# Redesigning an antibody against a PqqD family chaperone

The target was a lasso peptide biosynthesis PqqD family chaperone from Cohnella: MEAWGDTAVAIDAGCAIWRREGCLASEMRGETILFSLGSGKYYNLGVVGGRIWELLEAPRGALDLTDALTAEFDVERERCARQVDGFLRMLLREALIEVRPA

The starting antibody Fv, numbered sequentially along each chain (H: marks heavy, L: marks light, and target residues have no prefix): VH: EVKLEESGGGLVQPGGSMKLSCVASGITFKNYYMSWVRQSPEKGLEWVAEIGLDWEGGATHYAASVKGRFTISRDDSKSSVYLQMNNLRPEDTGIYYCTTIKLFGPGMSYWGQGTSLTVSS VL: DIVLTQSPASLAVSLGQRATISCRASESVKEGSDNYLNWFQQRPGQPPKLLIYAASRLKSGVPARFSGSGSGTDFSLNIHPMEEDDTAMYFCQQDKSSVYTFGGGTKLEIK

Computed backbone of the complex, before any changes:
Amino acid sequence: MEAWGDTAVAIDAGCAIWRREGCLASEMRGETILFSLGSGKYYNLGVVGGRIWELLEAPRGALDLTDALTAEFDVERERCARQVDGFLRMLLREALIEVRPA
Amino acid sequence: EVKLEESGGGLVQPGGSMKLSCVASGITFKNYYMSWVRQSPEKGLEWVAEIGLDWEGGATHYAASVKGRFTISRDDSKSSVYLQMNNLRPEDTGIYYCTTIKLFGPGMSYWGQGTSLTVSS
Amino acid sequence: DIVLTQSPASLAVSLGQRATISCRASESVKEGSDNYLNWFQQRPGQPPKLLIYAASRLKSGVPARFSGSGSGTDFSLNIHPMEEDDTAMYFCQQDKSSVYTFGGGTKLEIK
Repeated sequence: MEAWGDTAVAIDAGCAIWRREGCLASEMRGETILFSLGSGKYYNLGVVGGRIWELLEAPRGALDLTDALTAEFDVERERCARQVDGFLRMLLREALIEVRPA
Repeated sequence: EVKLEESGGGLVQPGGSMKLSCVASGITFKNYYMSWVRQSPEKGLEWVAEIGLDWEGGATHYAASVKGRFTISRDDSKSSVYLQMNNLRPEDTGIYYCTTIKLFGPGMSYWGQGTSLTVSS
Repeated sequence: DIVLTQSPASLAVSLGQRATISCRASESVKEGSDNYLNWFQQRPGQPPKLLIYAASRLKSGVPARFSGSGSGTDFSLNIHPMEEDDTAMYFCQQDKSSVYTFGGGTKLEIK
């Protein structure tokens, strides 16, 4: 698992991202707030991070997320891809998602 | 409403030091890349420094003209970014703007009104 | 550093006419399919305001009479029709590298 989410290496394009179970989600002022039952921590994902969480209701690749976000938000594709990767690696580090071979 | 308010500018002699602050409101600050950009009649707009998101590693980048003399830092609990400026030179004179790049957003979208720095020889 | 050269340095345009400002980069600002070239407007006494990003994408809330074009090293900002509120300085800026640079600026005013 560590090899897929290591901070020095981007998540492989051939992998799918899965939500882990055990999170409660709520919305405040358009931002998604997660609560992890396992860790007892709260996470403010913001508006776009919240949209990523919504899209992960079904397993998705990082490129699928990048495509969806660049269609919806004012962001350059390569910048978006890098930021999606960083955000997903944060979620993986916090044990909120899993990365599995597609 | 998003607001960026810079402070800490003033008059300083060459070789001196100064620390600028910028306080943000109306945003989820931890999701914003923060930058300093300065402006003078002689050089126009000049990017100075940027600091990335803490959870991405907080990487800093500097313009060659200030590298080794200036240090950018942030405190997400105070929604603030700072610029420590050492060994100041007359060519550092200008208006210093705090500006943002939103995570998953276009470039420098929000700007403060600026704080004036004068380095008098 | 990537040097951005704007032309002209100063431009006077009649109301309703077209203003065109050029920006040339010393090396390509393209990465993948995107051009990392932005345009800013600065009215007197105000901070810069983002108009165009990624060479041609209009920032939300910016009037459609502003447009950007170009790729690689050669870019243009167009304003048509010219309005009185468009009197300002205009700067191009690249954010391809982690060392951002600005053009020298173009002063645009009503003829």

All structures and changes in binding described here were computed, and none was checked by experiment.

## Design 1: L:S60T

L:Ser60, in CDR-L2, formed a hydrogen bond with the target's Asp74. Swapping it for threonine left predicted affinity about the same. The threonine only grazed Asp74, which suggested that the original bond contributed little. The starting antibody remained the best design so far.

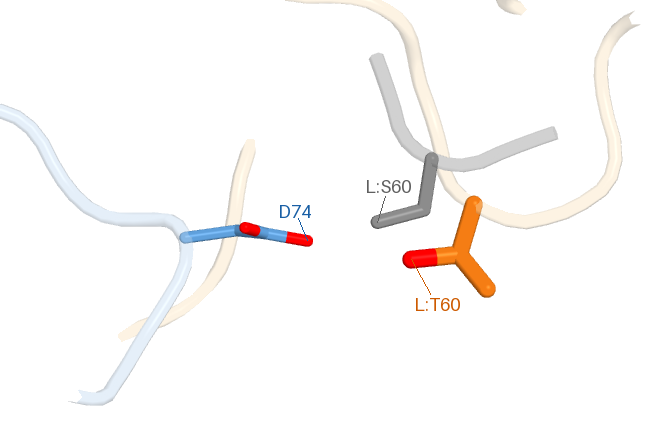
L:S60T beside Asp74, with the old side chain in gray, the new one in orange and the target residue in blue. Here and below, any dashes link polar atoms that lie close in one sampled model; the text follows the consensus of the predictions, so the two can differ.

## Design 2: H:L103V, H:F104R and L:D34N

In CDR-H3, H:Leu103 rested against Gln83, while H:Phe104 nestled among Val48, Ile52, Leu69, Cys80, Gln83 and Val84, its backbone hydrogen-bonded to Gln83. In CDR-L1, L:Asp34 touched Glu76 and bonded to the backbone of Arg77 and Glu78.

With valine, arginine and asparagine in their respective places, predicted affinity was lower, and no reliable binding pose emerged. Putting a charge among greasy target residues was a plausible cause, though the three swaps could not be judged separately.

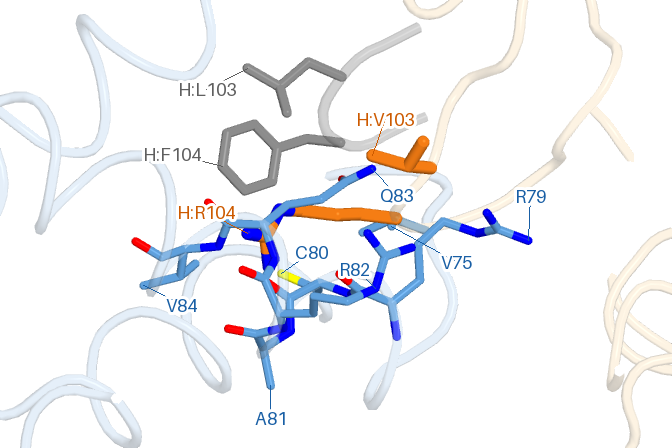
H:F104R and H:L103V overlaid on the earlier pose, near Cys80, Gln83 and Val84.

## Design 3: H:K102V

Valine replaced H:Lys102, a CDR-H3 residue with no consistent target contact. Predicted affinity came out much lower, and the antibody could not be placed with confidence. Direct contacts did not explain this; the lysine may have helped hold the loop in shape.

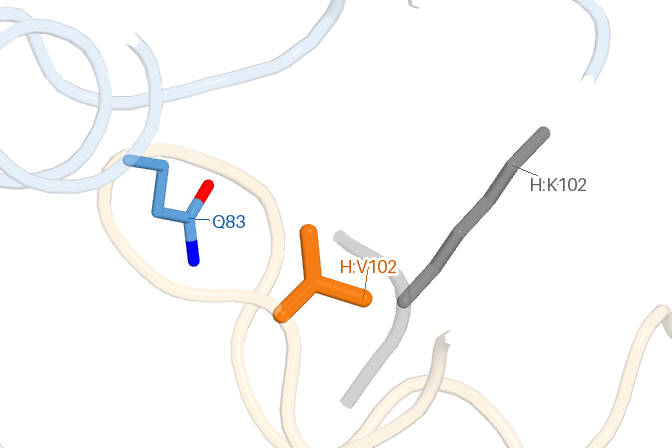
H:K102V superimposed on the earlier pose, with Gln83.

## Design 4: H:L103D, H:F104P and L:N38L

This design put aspartate at H:Leu103, next to Gln83, and proline at H:Phe104, in the hydrophobic pocket between the target's helices. Leucine replaced L:Asn38, which only brushed Glu76.

The result was much lower predicted affinity, with no dependable pose. Proline would fill little of the pocket and constrain the backbone, while aspartate would bring a charge to its rim, but any of the swaps could have contributed.

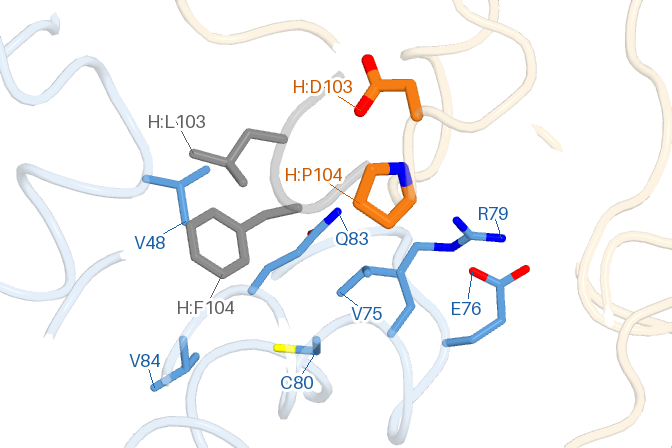
H:F104P and H:L103D laid onto the earlier pose, near Val48, Cys80, Gln83 and Val84.

## Design 5: H:F104R

Here the pocket residue H:Phe104 became arginine with nothing else changed. Predicted affinity was far lower, and the binding geometry was uncertain. This swap was therefore damaging by itself, probably because Val48, Ile52, Leu69 and Val84 offered nothing to offset a buried charge. Why design 2 suffered less with the same arginine was unclear.

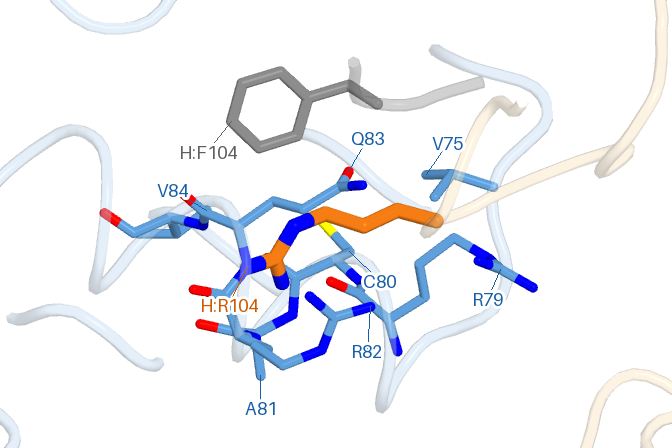
H:F104R overlaid on the earlier pose, among Val75, Arg79, Cys80, Gln83 and Val84.

## Design 6: H:K30L, H:F104R and H:P106H

Two other swaps accompanied arginine at the pocket position. Leucine replaced H:Lys30, which hydrogen-bonded to the backbone of Asn44, and histidine replaced H:Pro106, which leaned on Asp74.

Again predicted affinity was much lower, without a trustworthy pose. Since the arginine alone had caused a large loss, this said little about its companions.

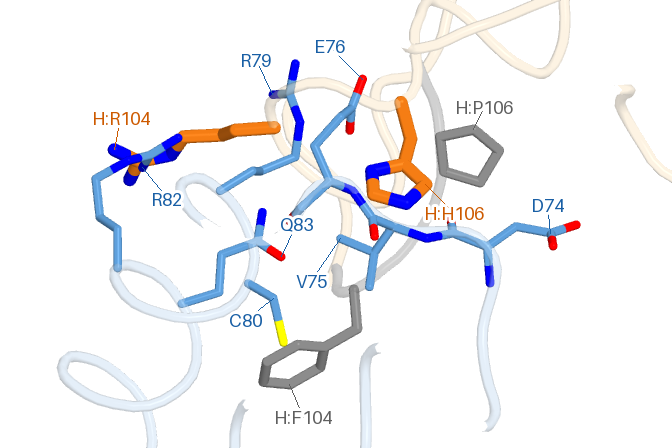
H:F104R and H:P106H placed on the earlier pose, near Asp74, Glu76, Cys80 and Gln83.

## Design 7: H:G105V

H:Gly105 lightly touched Asp74, Val75, Glu76, Arg79 and Gln83. Changing it to valine gave lower predicted affinity and no well-defined complex. With H:Pro106 next door, the loop may have relied on glycine's flexibility. The starting antibody was still the best design so far.

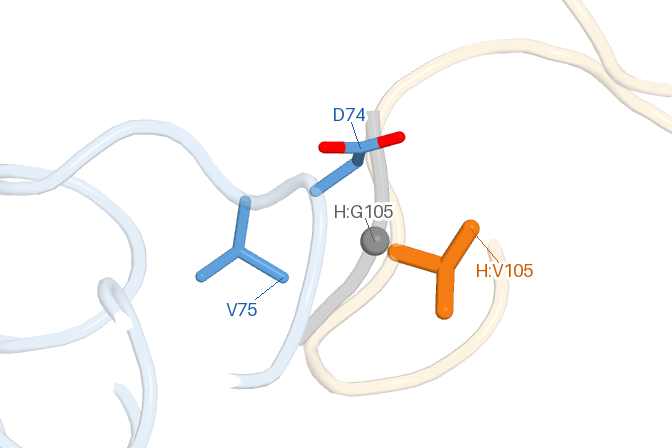
H:G105V beside Asp74 and Val75.

## Design 8: H:Y33F, L:E31V and L:N38D

These swaps altered residues with only glancing contacts: H:Tyr33 with Gln83, L:Glu31 with Glu78, and L:Asn38 with Glu76. They removed a hydroxyl, removed a negative charge and added a negative charge, respectively.

Predicted affinity ended up far lower, and the pose was unresolved. Such faint contacts hardly accounted for the loss. Repulsion between L:Asp38 and Glu76 was one possibility, and disturbed support for the antibody's loops was another.

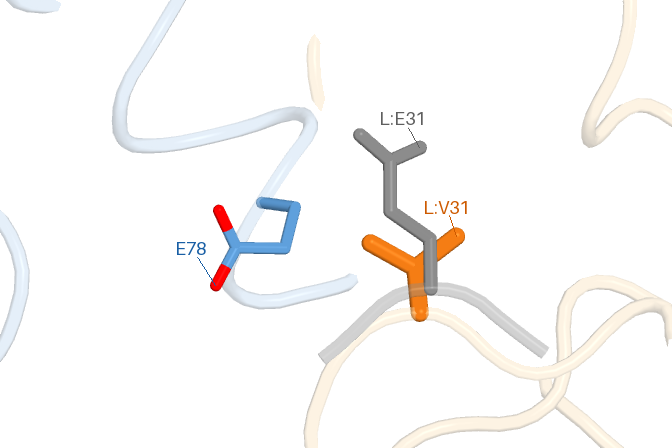
L:E31V superimposed on the earlier pose, beside Glu78.

## Design 9: H:P106S

Serine took the place of H:Pro106, whose ring lay against Asp74. Predicted affinity was higher, making this the best design so far.

H:Ser106 formed a backbone-to-backbone hydrogen bond with Asp74 and bonded to both the backbone and side chain of Glu76. Nearby, H:Phe104 traded contact with Cys80 for Phe87. Serine has a backbone NH and a hydroxyl, both of which proline lacks, and these donors probably suited the target's acidic loop. The swap was carried forward.

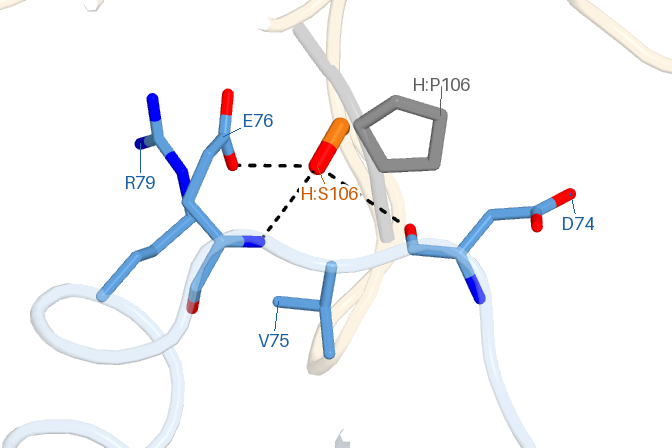
H:P106S with Asp74, Val75, Glu76 and Arg79.

## Design 10: H:W55M

In CDR-H2, H:Trp55 lay against Phe87 and Met90, and its backbone hydrogen-bonded to Arg93. Methionine here gave lower predicted affinity than design 9.

It kept those partners, but other contacts shifted. H:Tyr33 gained contact with Gln83, H:Glu56 with Gly86 and H:Phe104 with Cys80. Meanwhile, H:Thr28 lost its hydrogen bond to the target's Glu31, and H:Ser106 lost its bonds to the backbone of Asp74 and Glu76. Those losses may have outweighed the added packing.

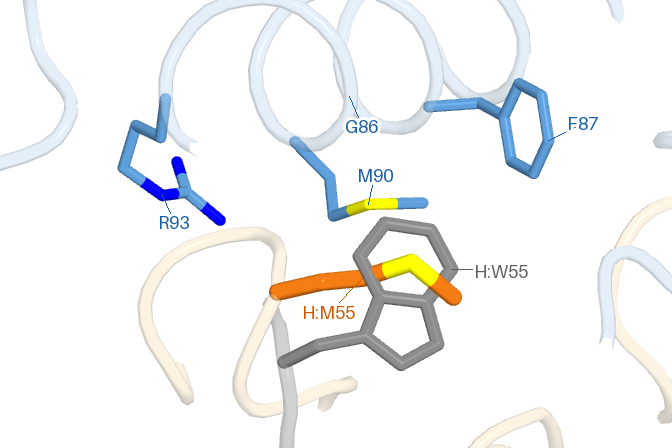
H:W55M near Gly86, Phe87, Met90 and Arg93.

## Design 11: H:S106D

H:Ser106, hydrogen-bonded to Asp74 and Glu76, became aspartate. Predicted affinity was much lower, and no convincing pose was found. The likely problem was electrostatic: a hydroxyl donor had given way to a negative charge beside acidic target residues.

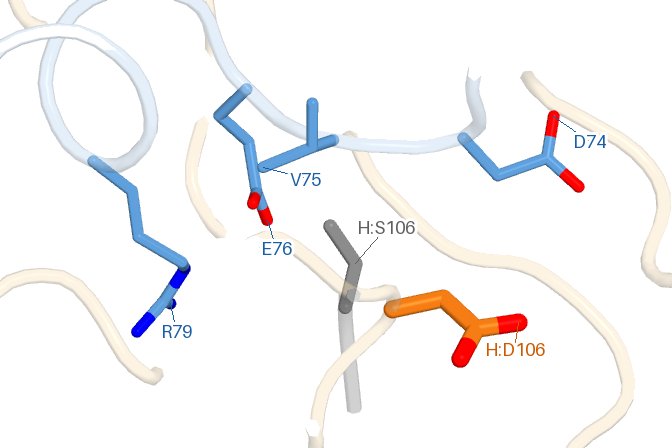
H:S106D overlaid on the earlier pose, with Asp74, Val75, Glu76 and Arg79.

## Design 12: H:G105V

Valine again replaced H:Gly105, which now sat next to H:Ser106 and skimmed Asp74, Val75, Arg79 and Gln83. Predicted affinity was essentially unchanged, so design 9 stayed the best design so far.

The valine made only faint contacts, while H:Lys30 regained its bond to the Asn44 backbone and H:Ser106 bonded to Arg79. The same swap had hurt beside proline, so the more flexible serine may have let the loop accommodate it.

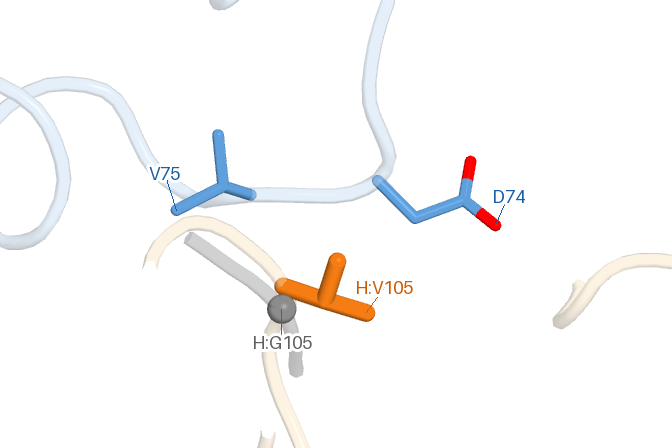
H:G105V next to Asp74 and Val75.

## Design 13: H:W55L

Leucine was swapped in for H:Trp55, the residue covering Phe87 and Met90. This design had lower predicted affinity. Leucine retained Met90 and the backbone bond to Arg93 but no longer packed against Phe87, and H:Ser106 lost its bond to the Glu76 backbone. In this setting, both smaller side chains seemed to support the interface less well than tryptophan.

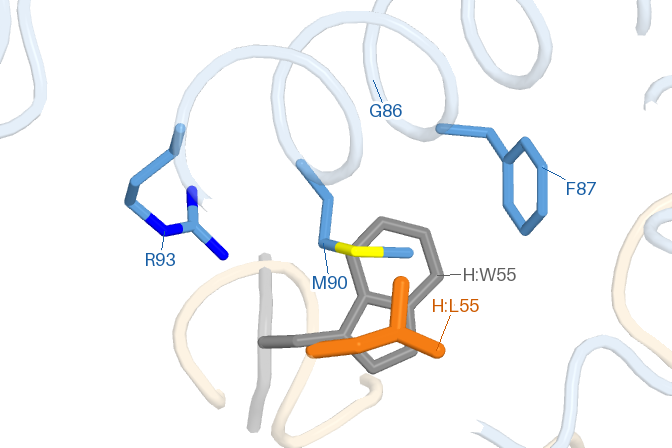
H:W55L near Gly86, Phe87, Met90 and Arg93.

## Design 14: H:T28S, H:K30V and H:W55M

In CDR-H1, serine replaced H:Thr28, which bonded to the target's Glu31, and valine replaced H:Lys30, by now scarcely touching Asn44. Methionine replaced H:Trp55 over Phe87 and Met90. Predicted affinity was much higher, and all three swaps were carried forward in the new best design so far.

H:Ser28 kept the Glu31 bond, packed against Glu31 and Val47, and bonded to the Val47 backbone. H:Val30 settled against Asn44, and H:Met55 reached Leu45 as well as Phe87 and Met90. The unchanged H:Asn31 gained contact with Gly46 and hydrogen bonds to the backbone of Leu45 and Val47. In exchange, H:Phe104 let go of Phe87, H:Ser106 lost its bond to the Glu76 backbone, and L:Tyr53 lost its bond to Asp74.

Smaller side chains may have let CDR-H1 lie closer to the target's Asn44–Gly46 strand. Because H:W55M alone had been unfavorable, the gain apparently needed one or both CDR-H1 swaps, though their individual shares were unknown.

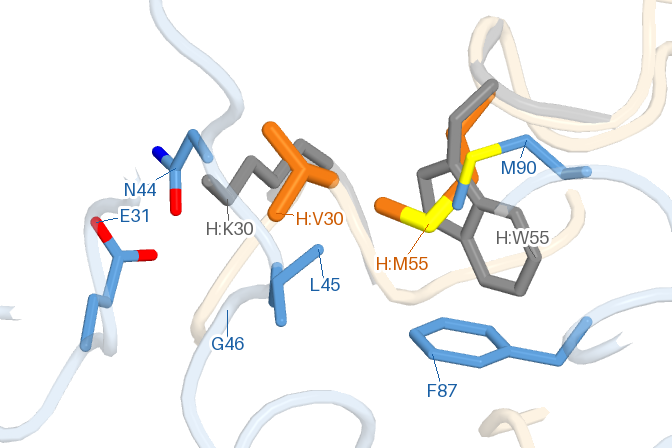
H:W55M and H:K30V, with the old binder laid onto the new pose, near the target's Glu31, Asn44, Leu45, Phe87 and Met90.

## Design 15: H:F104L

At this stage H:Phe104 contacted Val48, Ile52, Leu69, Phe73, Cys80, Gln83 and Val84. With leucine in its place, predicted affinity was higher, and this became the best design so far.

H:Leu104 packed against Val48, Leu69, Phe73 and Cys80 and preserved the backbone bond to Gln83. Elsewhere, H:Tyr33 met Gln83, and H:Glu56 touched Met90 and bonded to the Phe87 backbone, while H:Leu103 lost contact with Phe87. A smaller but still hydrophobic anchor perhaps allowed the neighboring loops to seat better.

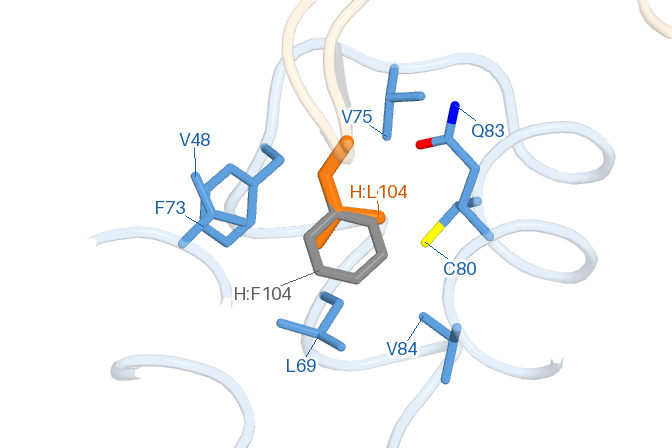
H:F104L among Val48, Leu69, Phe73, Cys80 and Gln83.

## Design 16: H:N31D, L:A54L and L:D95N

Aspartate replaced H:Asn31, which hydrogen-bonded to the backbone of Leu45, Val47, Val48 and Gly49. Leucine replaced L:Ala54, which sat against Glu76. Asparagine replaced L:Asp95, which formed a salt bridge with Arg79 but lay near the like-charged Glu76.

Predicted affinity was far lower, with no reliable pose to inspect. Each swap had a possible cost: aspartate lacks asparagine's side-chain donor, leucine could crowd Glu76, and neutral asparagine cannot form a salt bridge. Their effects could not be separated.

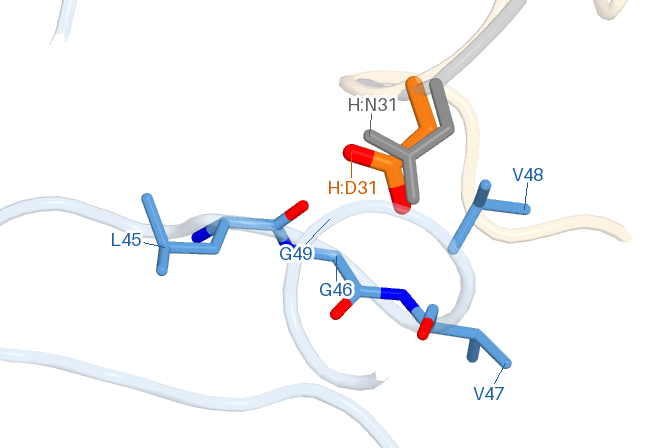
H:N31D superimposed on the earlier pose, beside the stretch from Leu45 to Gly49.

## Design 17: H:L104V

H:Leu104, in contact with Val48, Leu69, Phe73 and Cys80, was shortened to valine. Much lower predicted affinity followed, and the antibody's placement became uncertain. Valine is hydrophobic too, but it branches close to the backbone and probably could not reach far enough into the pocket.

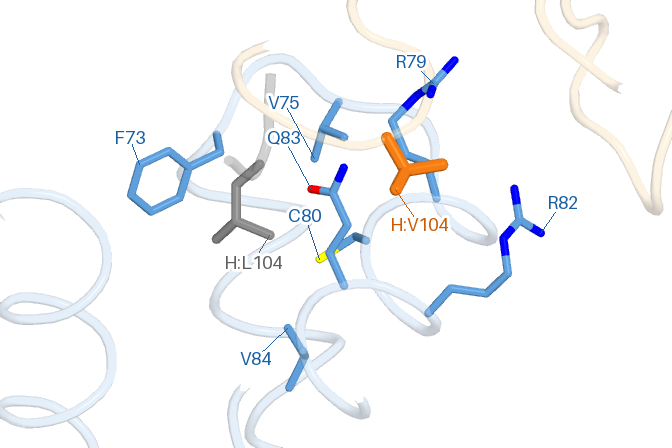
H:L104V overlaid on the earlier pose, near Phe73, Val75, Cys80, Gln83 and Val84.

## The final design

Design 15 was the best overall, with much higher predicted affinity than the starting antibody. It carried H:T28S, H:K30V, H:W55M, H:F104L and H:P106S, left the light chain unchanged, and had a confidently modeled interface.

Its sequence: VH: EVKLEESGGGLVQPGGSMKLSCVASGISFVNYYMSWVRQSPEKGLEWVAEIGLDMEGGATHYAASVKGRFTISRDDSKSSVYLQMNNLRPEDTGIYYCTTIKLLGSGMSYWGQGTSLTVSS VL: DIVLTQSPASLAVSLGQRATISCRASESVKEGSDNYLNWFQQRPGQPPKLLIYAASRLKSGVPARFSGSGSGTDFSLNIHPMEEDDTAMYFCQQDKSSVYTFGGGTKLEIK

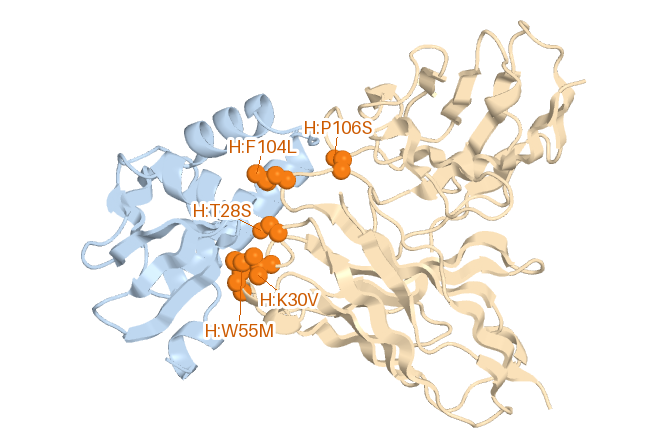
The whole final complex, with the target in pale blue, the antibody in pale orange and side chains that differ from the start as orange spheres.

## What this target wants from a binder

The predictions favored a hydrophobic anchor at H:104, long enough to reach Val48, Leu69, Phe73 and Cys80. Leucine did best and phenylalanine also served. At H:106, they favored a small, neutral hydrogen-bond donor, serine, facing the acidic loop around Asp74 and Glu76.

Along the target's Asn44–Gly49 stretch, the favored arrangement had compact H:Ser28 and H:Val30, with H:Asn31 bonding to the target backbone. Over Phe87 and Met90, H:55 suited a sizable hydrophobic residue: tryptophan with the original CDR-H1, or methionine together with the two CDR-H1 swaps.

The light chain covered Asp74 to Arg79 through L:Asp34, L:Tyr36, L:Tyr53, L:Ala54, L:Arg57 and the L:Asp95 salt bridge, although none of these was varied alone.

The predictions argued against arginine or a short valine in the pocket, a negative charge at H:106, and valine at H:105 when proline followed it. They also favored keeping H:Lys102, where valine was very costly even though the lysine began with no steady target contact.